# Nanobody mutations at the surface of a TetR-type protein

The binder covered a mixed surface of a TetR-type helix-turn-helix protein from Bacillales: helices bearing leucine and isoleucine, loops rich in glutamate, and a polar stretch near the N-terminus.

Target sequence: MSPRVSKEHLKQRRADILEAARQVFIEHGYEHTTMKHVMEAADVSRGGLYQYFSNKEDLFEALLEEGLTEETEDSLEKVESYWSLLMQLLFGEDGSPDTEMDPLAPSKLEFFITGRNDERRRAYGEKRYEMGLRIYDDLIKRGQKSGEFSDRYDSELVARSIITFIDGLALDHAILPDEKVKLKEQSALFVDYLKMALDVSSS

Starting nanobody: QVQLQESGGGLVQPGGSLRLSCAASGTSSLSFYVGWYRQAPGKERELVASIHGFRGLKYAESVEGRFTISRDNVKNTLYLQMNSLKPEDTAMYYCRDVLSNSWGQGTQVTVSS

Residues are numbered sequentially along each chain, without an antibody scheme. All structures and outcomes came from computational prediction, not measurement. Each variant was compared with its parent, the best design up to that point.

## 1. R55->M

In the binder's CDR2, R55 hydrogen-bonded to the backbone of target L90 and packed against L90 and F91. R55->M was predicted to make a far poorer binder, and the parent stayed. No reliable pose emerged. Methionine is long and flexible but cannot donate a side-chain hydrogen bond, which may explain the loss.

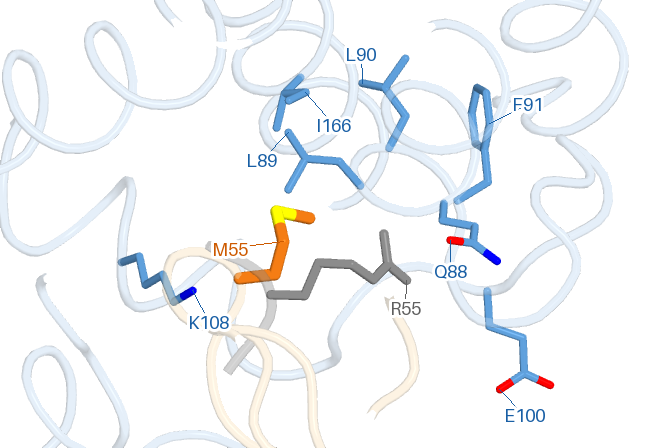
R55->M near target L90 and F91, with the old side chain gray, the new one orange and target residues blue. Dashes in these pictures mark polar contacts in a single prediction; the discussion ignores those that don't recur across predictions.

## 2. R55->L

The same arginine, lying against target L90 and F91, became leucine. This seemed to lower predicted affinity, though less severely, and was dropped. The pose was again uncertain, suggesting that hydrophobic bulk could not replace a polar tip.

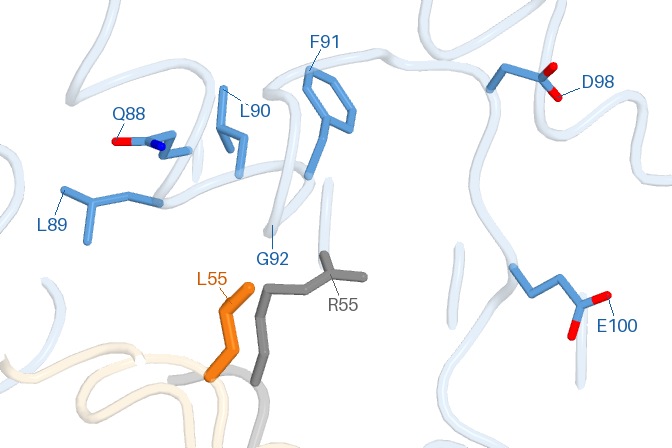
R55->L beside target L89, L90 and F91.

## 3. L30->F and S31->G

In CDR1, L30 grazed target E71, while S31 grazed T69 and S75. The pair probably made no difference to modelled binding, so the parent was kept. F30 brushed target T69, G31 brushed T69 and E71, and binder F54 gained packing on Y136. Both mutated side chains apparently remained peripheral.

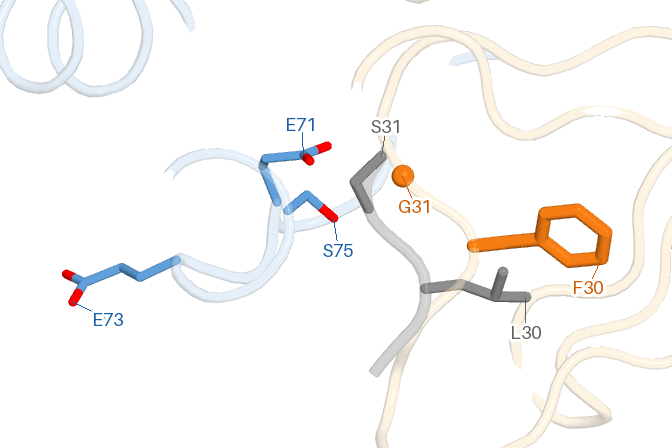
L30->F and S31->G near target E71, E73 and S75.

## 4. F32->Y, Y33->E and I51->T

Binder F32 packed on target L89, and I51 on G67. Y33 lay against target G92 and E93, hydrogen-bonding to the E93 backbone. The computed consequence for complex formation was a large loss, and the variant was discarded. It had no dependable pose. Glutamate near target E93 could have been repelled, but all three mutations added polarity and none was tested alone.

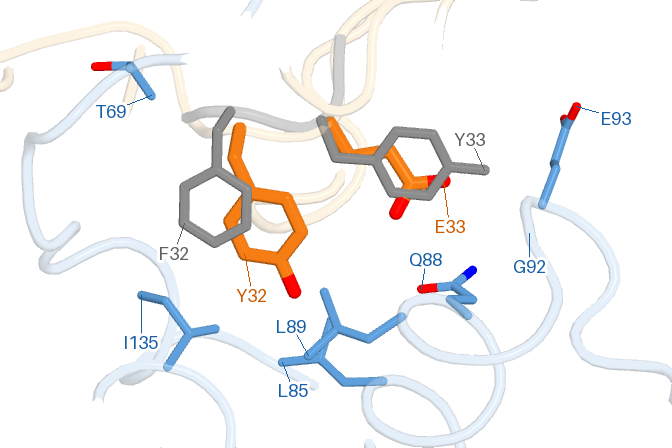
F32->Y and Y33->E, overlaid on the parent's pose, near target L89, G92 and E93.

## 5. S31->G and Y33->P

Binder S31 lightly touched target T69 and S75, while Y33 rested on G92 and E93. The variant was predicted to bind far more poorly and was set aside. The model could not place it confidently. Since G31 had been tolerated in variant 3, suspicion fell on proline, which removes both the aromatic ring and the backbone NH.

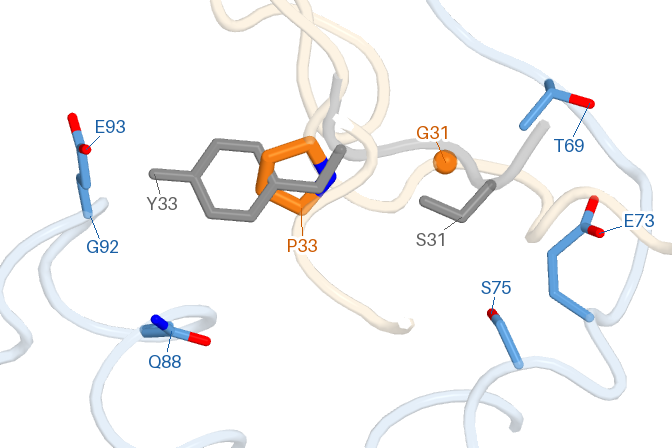
S31->G and Y33->P, superposed on the parent's pose, near target S75, G92 and E93.

## 6. G53->I and Y59->R

In CDR2, G53 only grazed target L68, and Y59 had no consistent contact. The pair appeared to raise predicted affinity and became the parent.

I53 reached lightly toward target G67, L68, T69, L89, M131 and I135, while R59 formed a salt bridge with E19. Binder F54 added packing on Y136, and R55 a hydrogen bond to the F91 backbone. Filling a largely hydrophobic space and pairing charges were both plausible benefits, but their shares could not be separated.

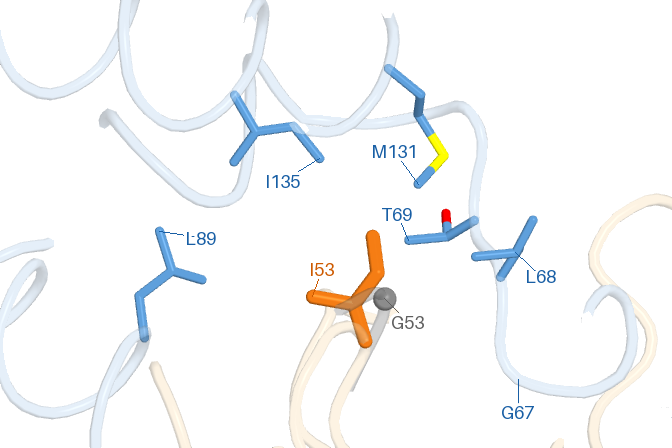
G53->I among target L68, L89, M131 and I135.

## 7. S31->T and R55->Q

Binder S31 brushed target S75. R55 hydrogen-bonded to the backbones of target L90 and F91 and packed on F91. These mutations probably impaired modelled binding, and neither was kept.

T31 made only glancing contacts. Q55 preserved the L90 bond and F91 packing but lost the bond to F91. Shorter and uncharged, glutamine seemed only a partial substitute, although T31 may have contributed.

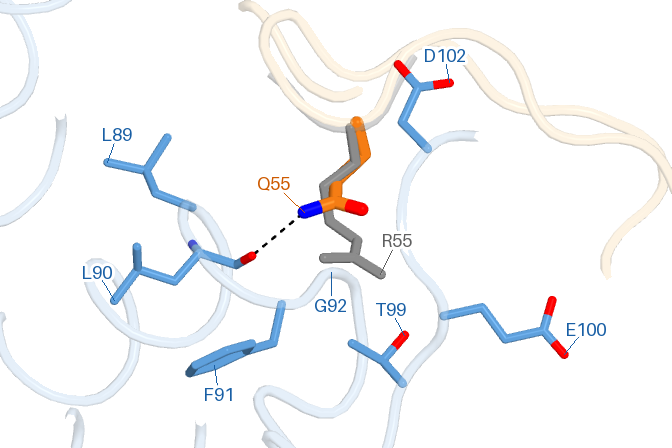
R55->Q beside target L90, F91 and E100.

## 8. H52->N and L57->P

Binder H52 hydrogen-bonded to the backbones of target Q88 and L89 and packed on L89; L57 in this parent leaned on target R22. The predicted effect on complex formation was a loss, so the parent stood. No trustworthy pose resulted. Asparagine may have missed the histidine's backbone partners, or proline may have distorted CDR2.

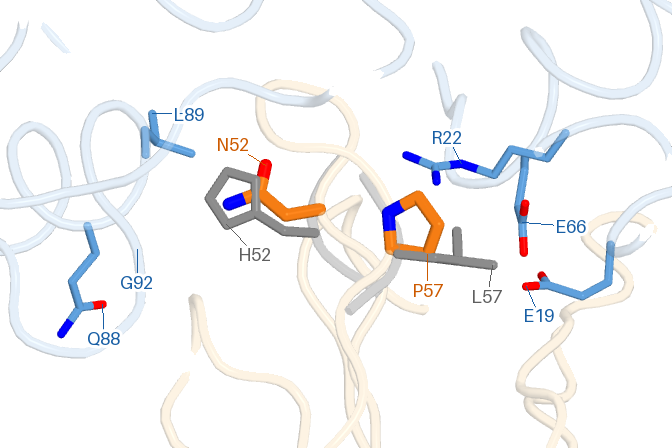
H52->N and L57->P near target R22, Q88 and L89.

## 9. Y33->I

Binder Y33 still packed on target G92 and E93 and bonded to the E93 backbone. Y33->I was predicted to give a better binder and was carried forward.

I33 packed on target Q88 and L89 instead. Binder S50 gained a hydrogen bond to E93, H52 packed on G92 and F32 on T69, while R96 lost its salt bridge to E93. A compact, branched hydrophobe probably fitted the helix better and let its neighbors settle closer.

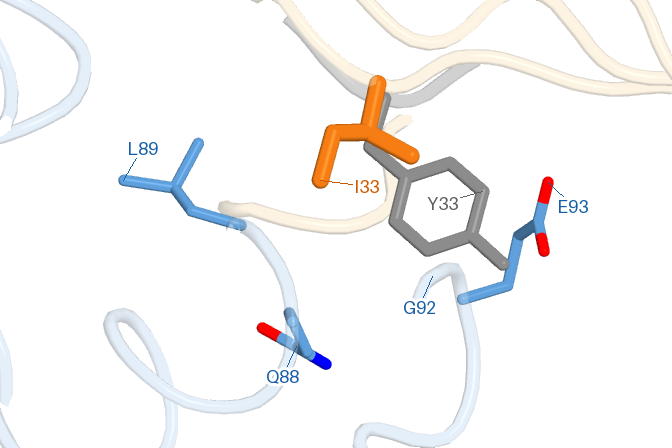
Y33->I near target Q88, L89, G92 and E93.

## 10. I33->S and I53->G

Binder I33 lay against target Q88 and L89, and I53 against L68. Replacing both seemed to leave predicted affinity much lower, and the isoleucines stayed. The pose became unreliable, plausibly because two hydrophobic side chains had been stripped away together.

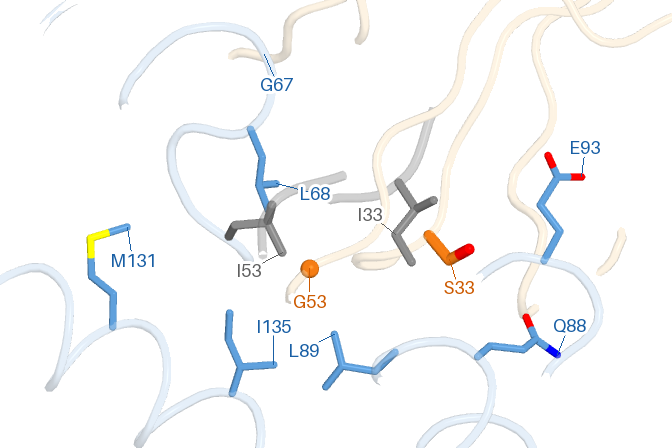
I33->S and I53->G near target L68, Q88 and L89.

## 11. R55->N

Binder R55 now hydrogen-bonded to the backbones of target L90 and E100 and packed on F91. R55->N probably impaired modelled binding severely and was rejected. No convincing pose was found. Asparagine can donate hydrogen bonds but was likely too short. Taken together, the substitutions here suggested a need for both reach and a polar, perhaps positive, tip.

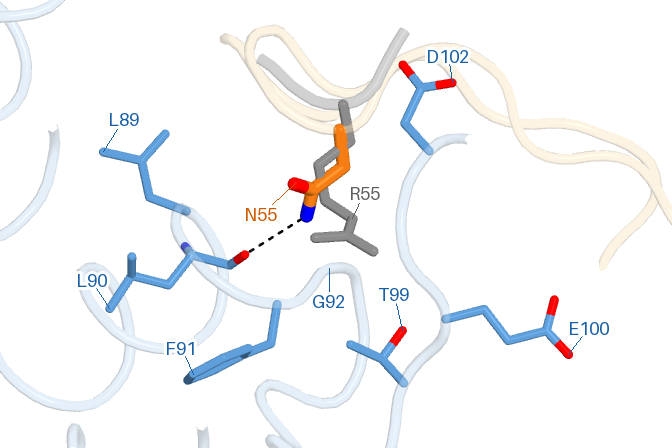
R55->N beside target L90, F91 and E100.

## 12. S31->G, I33->P and I53->V

Binder S31 skimmed target T69 and S75, I33 packed on Q88 and L89, and I53 on L68. The computed result was a large loss in complex formation, leaving the parent in place. The variant could not be positioned with confidence. It shared G31 and P33 with variant 5, again implicating proline, though the shorter valine might also have weakened packing.

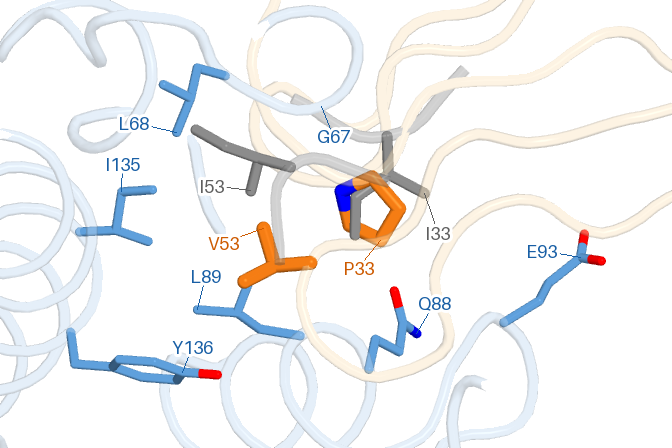
I33->P and I53->V near target L68, Q88, L89 and I135.

## 13. L99->K and S100->T

In CDR3, L99 packed on target L85, while S100 had no lasting contact. The variant was predicted to be a better binder and became the parent.

K99 hydrogen-bonded to the backbones of target D74, S75 and E77, packed on V79 and made a main-chain bond with E80. T100 brushed E80. Binder N101 gained a hydrogen bond to E80 and I53 packed on I135, while contacts with target Q12, L68 and T72 were lost elsewhere. Lysine's amine plausibly suited the loop's exposed carbonyls, although its effect was not isolated.

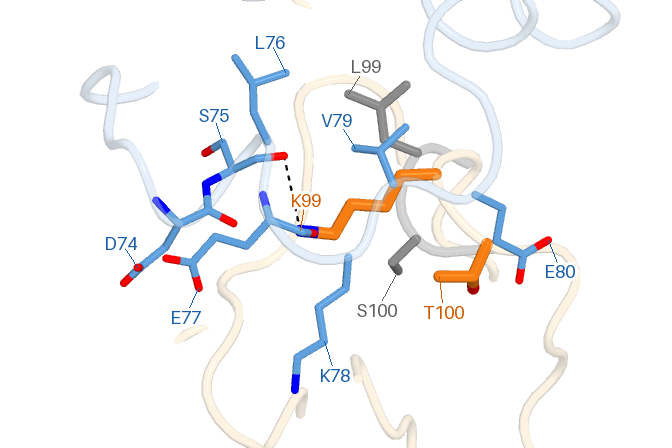
L99->K and S100->T along the target loop from D74 to E80.

## 14. S29->L, F32->P and I51->V

In this parent, binder S29 packed on target D74, I51 on G67, and F32 on S75, L76, L89 and I135. The three mutations appeared to raise predicted affinity, and all were retained.

L29 had no stable contact, P32 packed only on target L76, and V51 stayed on G67. Binder R71 gained a hydrogen bond to the G67 backbone and E64 packed on E19, while K99 added packing on S75 but lost its E77 bond. These contacts did not readily explain the gain; proline may have stiffened CDR1 in a useful shape.

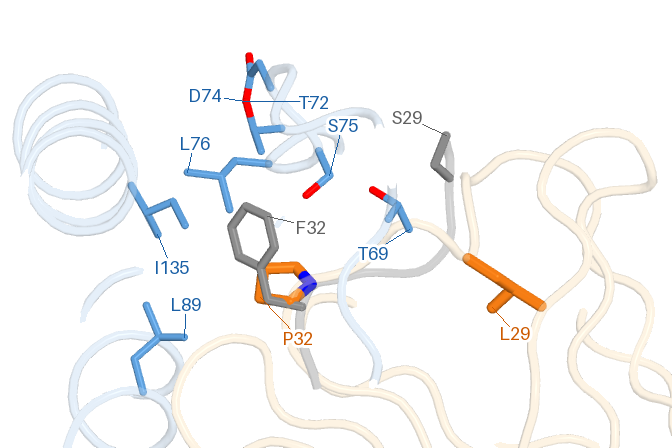
S29->L and F32->P near target D74, S75, L76 and L89.

## 15. T27->K

In CDR1, T27 made slight contact with target E77. T27->K probably impaired modelled binding and was not adopted.

K27 found no regular partner despite the nearby glutamate. Binder G26 and L30 lost backbone hydrogen bonds to target K78 and S75, and N101 lost its bond to E80. Binder K58 gained a salt bridge to E93 and K99 a bond to the S75 backbone, apparently too little to offset a loosened grip on the loop.

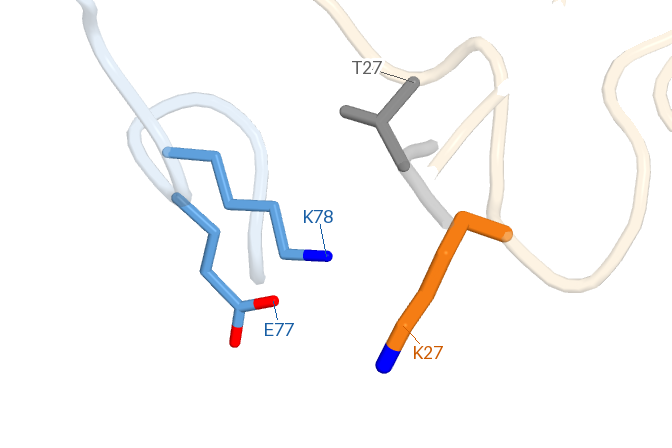
T27->K near target E77 and K78.

## What the target favored

Variant 14 was the best overall, predicted to bind far better than the starting nanobody, with a confidently modelled interface. It carried S29->L, F32->P, Y33->I, I51->V, G53->I, Y59->R, L99->K and S100->T.

Final nanobody: QVQLQESGGGLVQPGGSLRLSCAASGTSLLSPIVGWYRQAPGKERELVASVHIFRGLKRAESVEGRFTISRDNVKNTLYLQMNSLKPEDTAMYYCRDVKTNSWGQGTQVTVSS

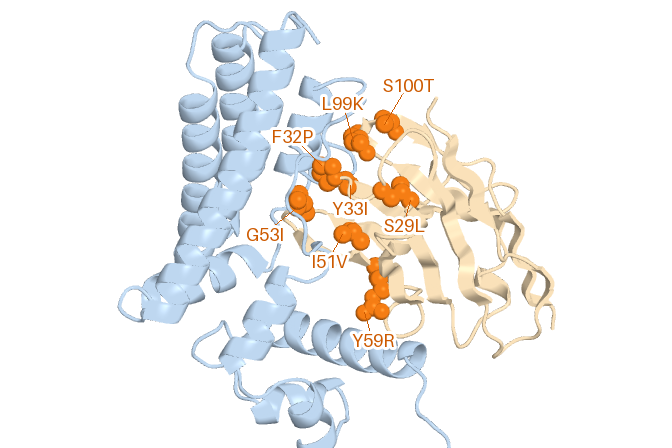
The final complex, with the target pale blue, the binder pale orange and side chains that differ from the start as orange spheres.

The predictions favored a hydrophobic center: binder I33 against target Q88 and L89, I53 against L68 and I135, and F54 against L89, I135 and Y136. Beside it, they favored donors able to reach the target's backbone, with H52 bonding to Q88 and L89, and R55 to L90 and E100. The clearest single-mutation evidence supported isoleucine at 33 and arginine at 55.

At the edges, the favored design paired binder R59 with target E19. It held the target's S75 to E80 loop through the CDR1 backbone, P32, K99 and N101. The substitutions among these arrived in groups, so their individual worth remained uncertain.

The predictions argued against shorter or nonpolar replacements at binder position 55, and against lysine at 27, despite this surface's many acidic residues. They also disfavored combinations that placed glutamate, serine or proline at 33, shrank I53, or replaced H52 and L57 together.